# An antibody Fv against a Clostridium DUF951 protein

This site asks a binder to cover hydrophobic side chains with charges close by, and to fit against loops where glycines offer little besides backbone. The target was a DUF951 domain-containing protein from Clostridium, possibly a single domain of it. Structures and outcomes were all computed, so every change in binding described here is a prediction rather than a measurement.

Target sequence: MMKVFNLGDIVEMKKVHPCGSKDWEIIRLGADIKIKCLGCARIVMLPRVKFDSGVKKIIKENALNKEKGIAKE

Starting Fv: VH: EVQLQQSGAELVRPGALVKLSCKASGFTFTRSPMHWVKQRPEQGLELIGWIAVFDGRTIYDPKFQDKASITADTSSNTAYLQLSSLTSEDTAVYYCARLIRGALQYWGQGTTLTVSS VL: DIKMTQSPSSMSASLGESVTITCKASRDVVAVLSWYQQKPWKSPKTLIYYADILADGVPSRFSGSGSGQDYSLTISSLESDDTATYYCLQNYGLDGTFGSGTKLELK

Co-folded model of the target and the binder:
Amino acid sequence: MMKVFNLGDIVEMKKVHPCGSKDWEIIRLGADIKIKCLGCARIVMLPRVKFDSGVKKIIKENALNKEKGIAKE
Amino acid sequence: EVQLQQSGAELVRPGALVKLSCKASGFTFTRSPMHWVKQRPEQGLELIGWIAVFDGRTIYDPKFQDKASITADTSSNTAYLQLSSLTSEDTAVYYCARLIRGALQYWGQGTTLTVSS
Amino acid sequence: DIKMTQSPSSMSASLGESVTITCKASRDVVAVLSWYQQKPWKSPKTLIYYADILADGVPSRFSGSGSGQDYSLTISSLESDDTATYYCLQNYGLDGTFGSGTKLELK
Repeated sequence: MMKVFNLGDIVEMKKVHPCGSKDWEIIRLGADIKIKCLGCARIVMLPRVKFDSGVKKIIKENALNKEKGIAKE
Repeated sequence: EVQLQQSGAELVRPGALVKLSCKASGFTFTRSPMHWVKQRPEQGLELIGWIAVFDGRTIYDPKFQDKASITADTSSNTAYLQLSSLTSEDTAVYYCARLIRGALQYWGQGTTLTVSS
Repeated sequence: DIKMTQSPSSMSASLGESVTITCKASRDVVAVLSWYQQKPWKSPKTLIYYADILADGVPSRFSGSGSGQDYSLTISSLESDDTATYYCLQNYGLDGTFGSGTKLELK
């Protein structure tokens, strides 16, 4: 089953950020994905393919789901 | 075992400057943002600010912007909180705490600061 | 700059009862909210992180809920050991903010 990502989801990435956190908030969905580190607030933008391959799991799905970004499913 | 060992109690005069320390062990010091928390007697918790140890970036609550200075020394695995222009309002217990998964999950034992004339 | 409004400031309850403590943020904190228990002369202990995820070793009678600006901690089947002060913390903003605390006493 393919993953569905929403704005505001908290995801665990496979790679550890230098600050020690693996947890990120999705702040933009599109061809490029913006994520914000929840350890130190650094923002990174990734091509969608790199984001998809780098996600380990969704830790917290955004309950509001007002603007669902459908991943490739 | 994760440990945050804080420096001992301080008794200082108004207008002075004090530097409190928090020595970390049991984890990679650069890989955990370090927070400082103030608790006045019989009062709640206030977040002072934090340091991203890996690159030295600091963030302060606006209330503490001109009061507090947070630093870290990676050679000694120690974070510091410096408080300036001390007044009786600075009398409190000060905690250091380690952020893990969005929460302050490891806390030092606290340092009591008393500002008395 | 995110304000946290925690209520009530104090409460009394009987053994076995259920109580709920609330925190309201001045803006969306995206479930980056945690709950702490503090007993006299001790450092705070984490109960809940990311709004509703139970910290290791915390009994399941503690539960968190909420999203957006509105969050709650529920303690069911109260035990005498639950006498403490409880705080929420939002750590979504650059400068995180604690709630003002709720002192819980068992009758």

Binder residues are marked HC (heavy chain) or LC (light chain) and numbered sequentially along each chain; unmarked residues are the target's. Each trial was made on, and compared with, the best design so far, called the working design. Mutations were carried forward only where stated.

## CDR-L2 and the strands

Trial 1 made LC Y50R. The tyrosine lay against I10, D23, L38 and I59 and hydrogen-bonded to D23. The variant was a far poorer predicted binder and could not be placed reliably on the target. Arginine could in principle pair with D23, but it probably made a bad substitute for a ring among hydrophobic side chains.

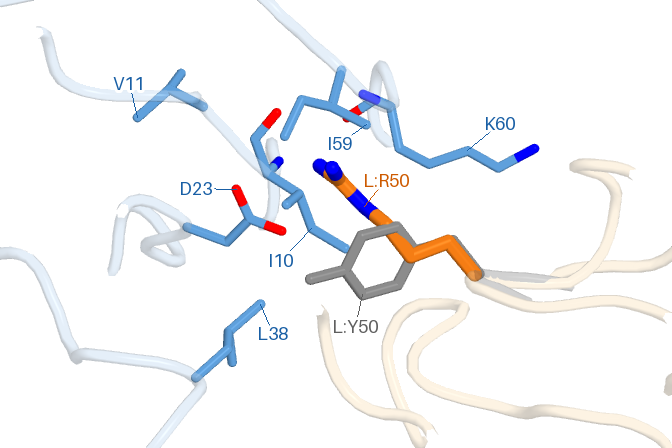
LC Y50R overlaid on the earlier pose near I10, D23, L38 and I59, with the old side chain gray, the new one orange and target residues blue. Here and below, any dashes link polar atoms that lie close in one sampled model; the description keeps to bonds found in a majority of the models.

Trial 2 tried LC Y50S at the same tyrosine. This too gave a much poorer predicted binder, with no dependable placement. Serine kept a hydroxyl but was presumably too short to reach D23 or cover the hydrophobic patch.

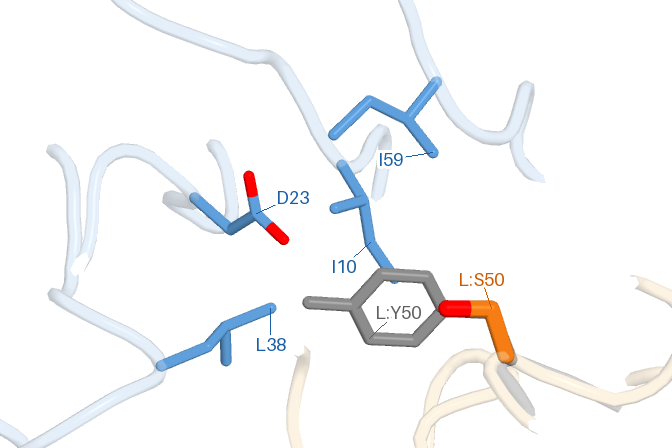
LC Y50S superimposed on the earlier pose, with I10, D23, L38 and I59.

## The heavy chain and the cysteine-bearing loops

Trial 3 combined HC F54Y+G102A. The phenylalanine rested on H17, P18 and C19, while the glycine had no consistent contact. The pair made a better predicted binder and became the working design. HC Y54 kept the ring contacts and added a hydrogen bond to R42, and HC A102 grazed L38. Either could have helped, since neither was tested alone.

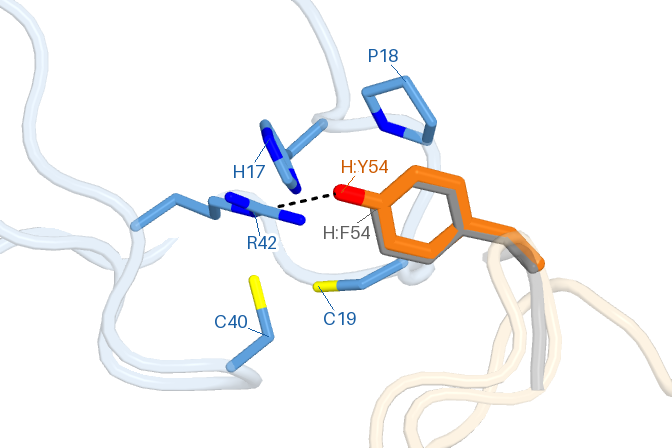
HC F54Y with H17, P18, C19 and R42.

In trial 4, HC P33R+R57T replaced a proline that brushed C19 and G39, and an arginine that hydrogen-bonded to the C40 backbone and lay along R42 despite their like charges. The result was a poorer predicted binder. HC R33 hydrogen-bonded to the G39 backbone, but HC T57 made no lasting contact. HC R31, S32 and Y54 also lost their contacts with G20, C19 and H17, respectively, suggesting a disturbed fit along that loop.

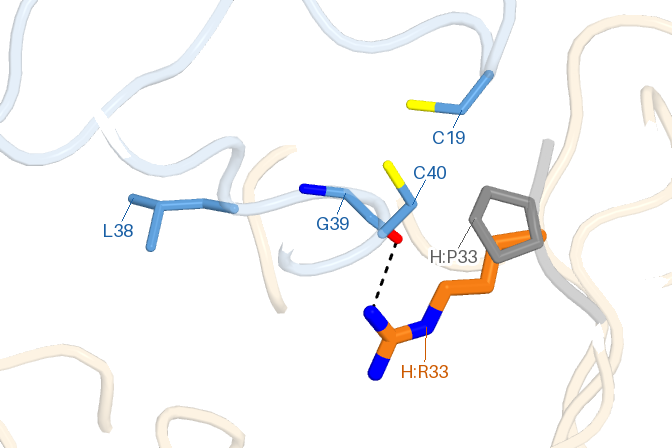
HC P33R beside C19, G39 and C40.

Trial 5 introduced HC R31Y where the arginine touched G20. The variant was a poorer predicted binder. The tyrosine spread across V16, P18 and G20, so the contacts did not explain the decline.

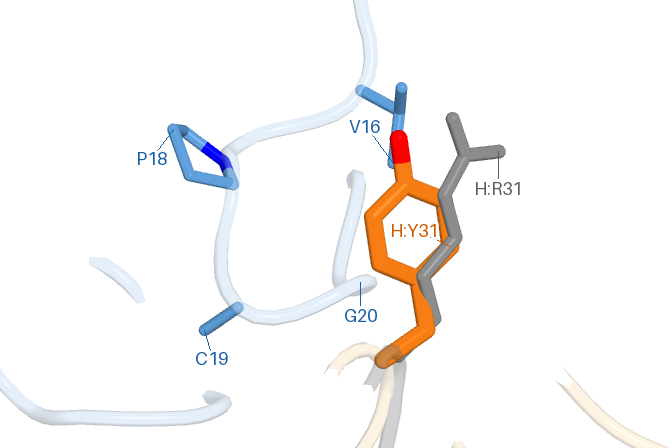
HC R31Y with V16, P18 and G20.

Next door, trial 6 made HC S32L at a serine whose backbone hydrogen-bonded to that of C19. A poorer predicted binder resulted. The leucine met G20 and HC Y54 gained contact with C40, but the backbone bond disappeared, as did the contact of HC R31 with G20. The larger side chain probably pushed the backbones out of register.

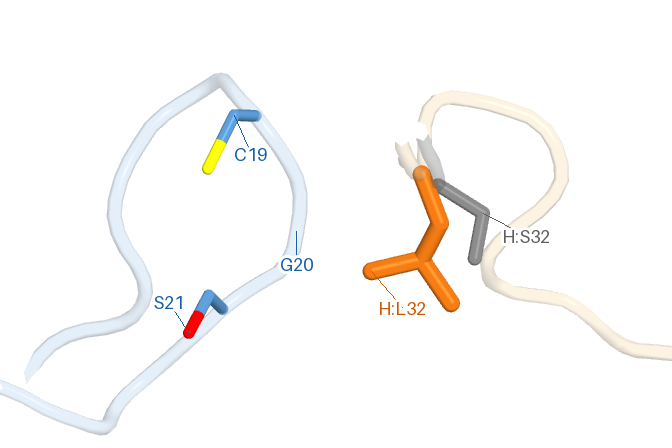
HC S32L next to C19 and G20.

Trial 7 tested HC R57T alone, removing the arginine that contacted C40 and R42. It yielded a poorer predicted binder. Threonine hydrogen-bonded to R42 but no longer lay along it or reached the C40 backbone. Relieving the like-charge pairing apparently did not make up for a shorter side chain.

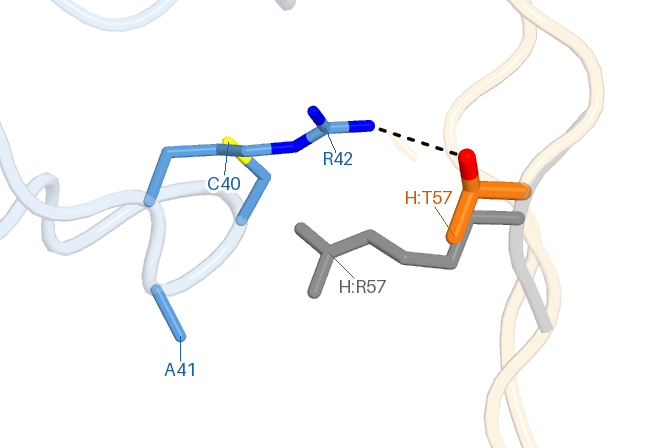
HC R57T with C40 and R42.

## The CDR3 loops and their neighbors

Trial 8 made HC R57T+LC Y92F. Besides the same arginine, this replaced a tyrosine that leaned on E25, hydrogen-bonded to it and made a backbone hydrogen bond to K36. The combination was a far poorer predicted binder. HC T57 again bonded to R42. LC F92 stayed against E25 but made neither hydrogen bond, and LC V30 lost touch with E25. The drop exceeded that for HC R57T alone, suggesting that E25 needed a polar partner.

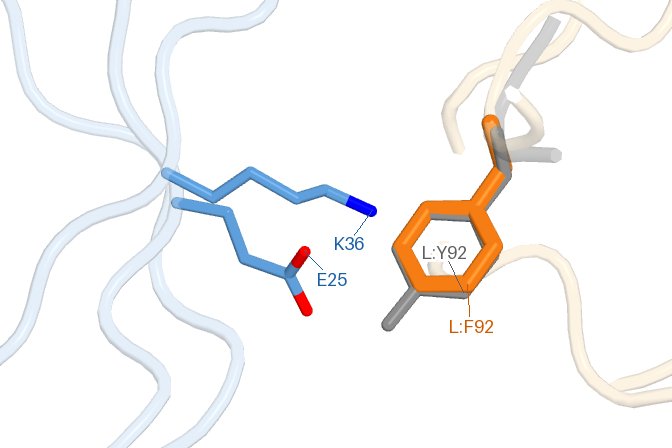
LC Y92F with E25 and K36.

Trial 9 brought HC P33V to the proline that lightly touched C19 and G39. This was a better predicted binder, and it became the working design. Valine settled against C19, although HC R31 lost contact with G20. A compact hydrophobic side chain likely fitted the cysteine more snugly.

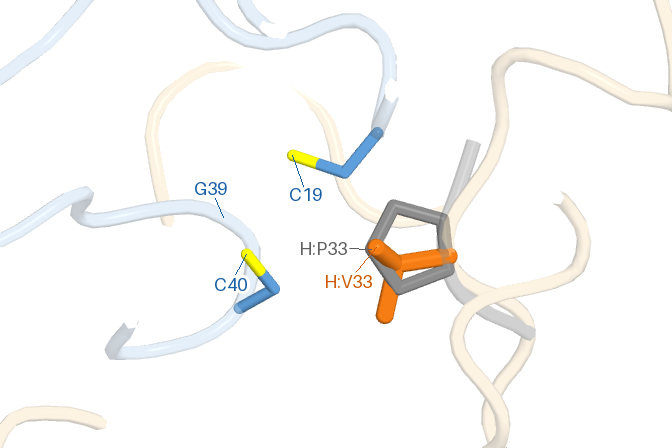
HC P33V near C19, G39 and C40.

In trial 10, HC A102L+LC Y50H changed the alanine at the edge of L38 and the tyrosine spanning I10, D23, L38 and I59. Together they produced a much poorer predicted binder. HC L102 reached D23 and L38, but LC H50 retained only I59, and LC V30 shifted from G8 to I10. Given the earlier trials, losing the tyrosine was the likelier cause, though the leucine's effect was not isolated.

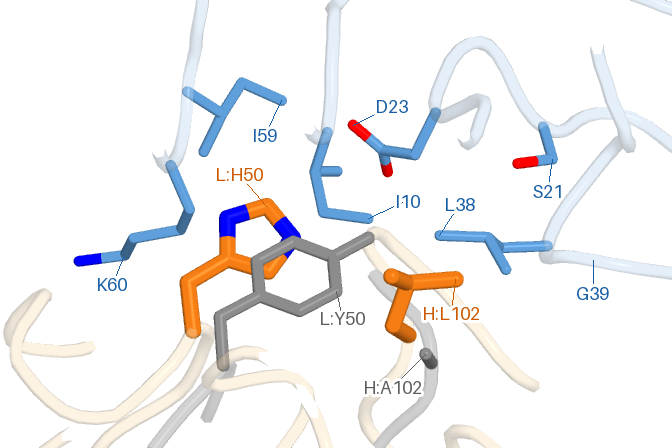
LC Y50H+HC A102L with I10, D23, L38 and I59.

Trial 11 made HC L99Q at a leucine resting on G39. The variant was a far poorer predicted binder. Glutamine hydrogen-bonded to the G39 backbone, while HC V33 came away from C19. The new bond probably could not repay the cost of shedding water from an amide and losing a close nonpolar fit.

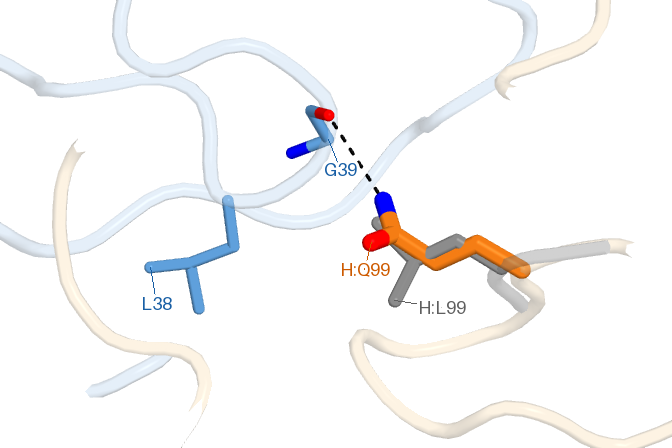
HC L99Q beside L38 and G39.

## The light chain around E25

Trial 12 put LC Y92R in place of the tyrosine that touched and hydrogen-bonded to E25. It gave a better predicted binder and was carried forward as the working design. Arginine formed a salt bridge with E25, plausibly a more favorable polar pairing. Contact with K60 also passed from LC A31 to LC Y50.

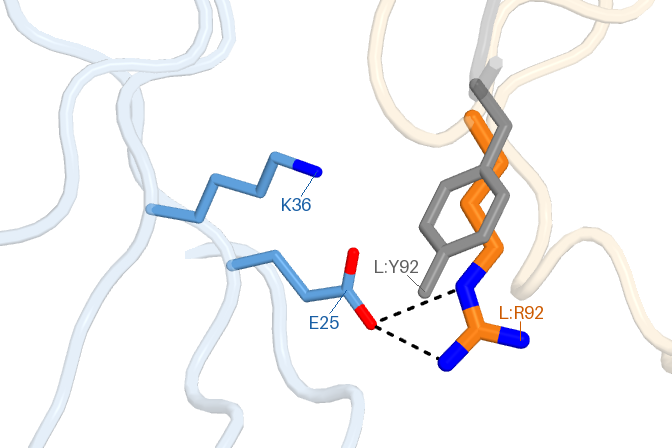
LC Y92R with E25 and K36.

Trial 13 tried LC V30W at a valine that skimmed G8, I10, E25 and N62. The outcome was a poorer predicted binder. Tryptophan pressed on G8 and E25 without the light contacts to I10 and N62. Its bulk may have been awkward beside the acid, but the contacts gave no clear explanation.

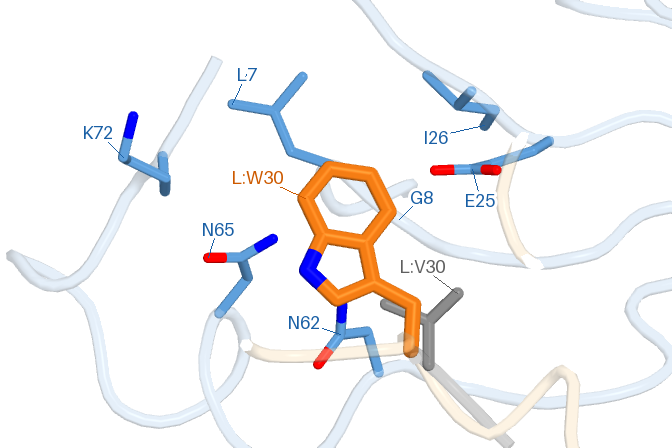
LC V30W with G8, E25 and N62.

## The partners of R42 and E25

In trial 14, HC D55E lengthened the aspartate that formed a salt bridge with R42. The variant was a comparable predicted binder. Glutamate kept the bridge, suggesting that either length of acid could reach.

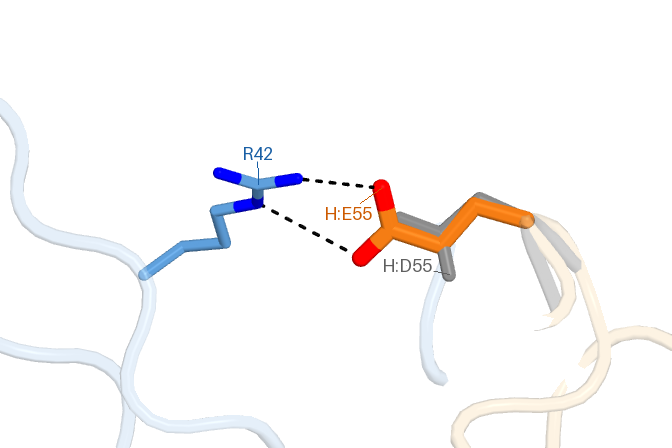
HC D55E with R42.

Trial 15 made HC R57L at the arginine that bonded to the C40 backbone and flanked R42. It was neither a better nor a poorer predicted binder. Leucine gave up the hydrogen bond and the like-charge pairing but still lay against R42. That contact, which threonine lacked, may have been what mattered here.

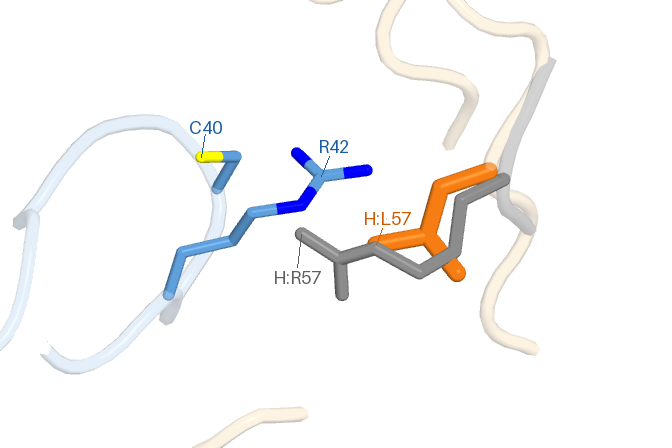
HC R57L near C40 and R42.

Trial 16 made LC R92H at the arginine paired with E25. This left an about equally good predicted binder. Histidine hydrogen-bonded to E25, and LC Y50 lost its K60 contact. A well-placed donor apparently sufficed without a salt bridge, although the contacts did not show why histidine would serve better than tyrosine.

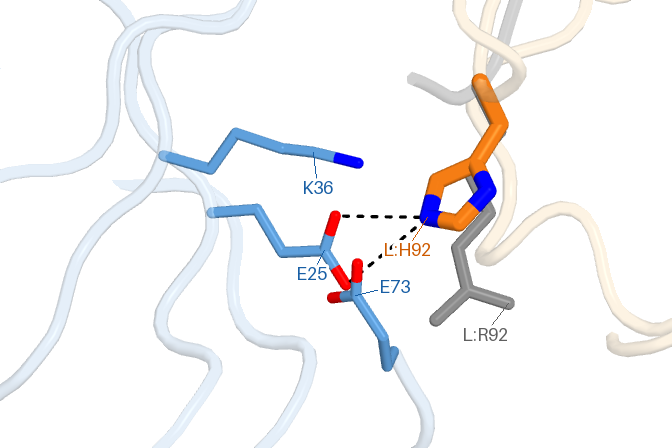
LC R92H with E25 and K36.

## What the target wants

The best design came from trial 12 and carried HC P33V+F54Y+G102A and LC Y92R. It was a far better predicted binder than the starting Fv, with a confidently modelled interface, although the hydrogen bond from HC Y54 to R42 did not persist in that model.

Final Fv: VH: EVQLQQSGAELVRPGALVKLSCKASGFTFTRSVMHWVKQRPEQGLELIGWIAVYDGRTIYDPKFQDKASITADTSSNTAYLQLSSLTSEDTAVYYCARLIRAALQYWGQGTTLTVSS VL: DIKMTQSPSSMSASLGESVTITCKASRDVVAVLSWYQQKPWKSPKTLIYYADILADGVPSRFSGSGSGQDYSLTISSLESDDTATYYCLQNRGLDGTFGSGTKLELK

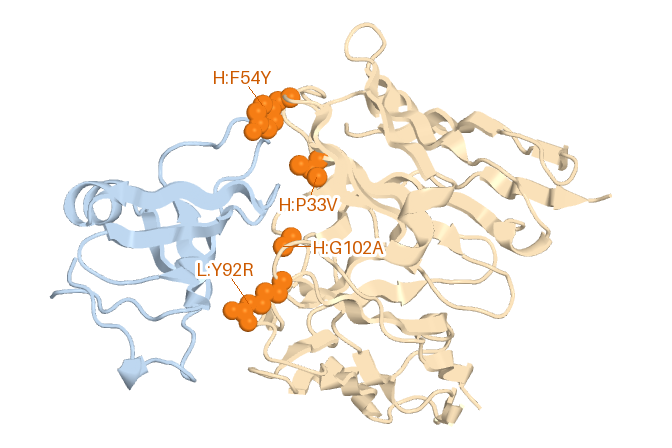
The whole final complex, with the target pale blue, the binder pale orange and side chains that differ from the start shown as orange spheres.

On the strands, the predictions favored tyrosine at LC 50, covering I10, L38 and I59 while hydrogen-bonding to D23. They also favored arginine or histidine at LC 92, facing E25. Salt bridges from HC R101 to E12 and D23, and from LC D52 to K60, were retained but never tested.

At the loops, the predictions favored close nonpolar contact from HC V33 on C19 and HC L99 on G39, with a small HC S32 allowing the backbone bond to C19. An aromatic ring at HC 54 covered H17, P18 and C19, and tyrosine there was favored jointly with HC A102. Near R42, either acid suited HC 55, and arginine or leucine suited HC 57.

The changes to avoid, by these predictions, were replacing LC Y50, putting a polar amide at HC 99 or threonine at HC 57, leaving E25 without a polar partner, and adding bulky hydrophobic or aromatic groups at HC 31, HC 32 or LC 30.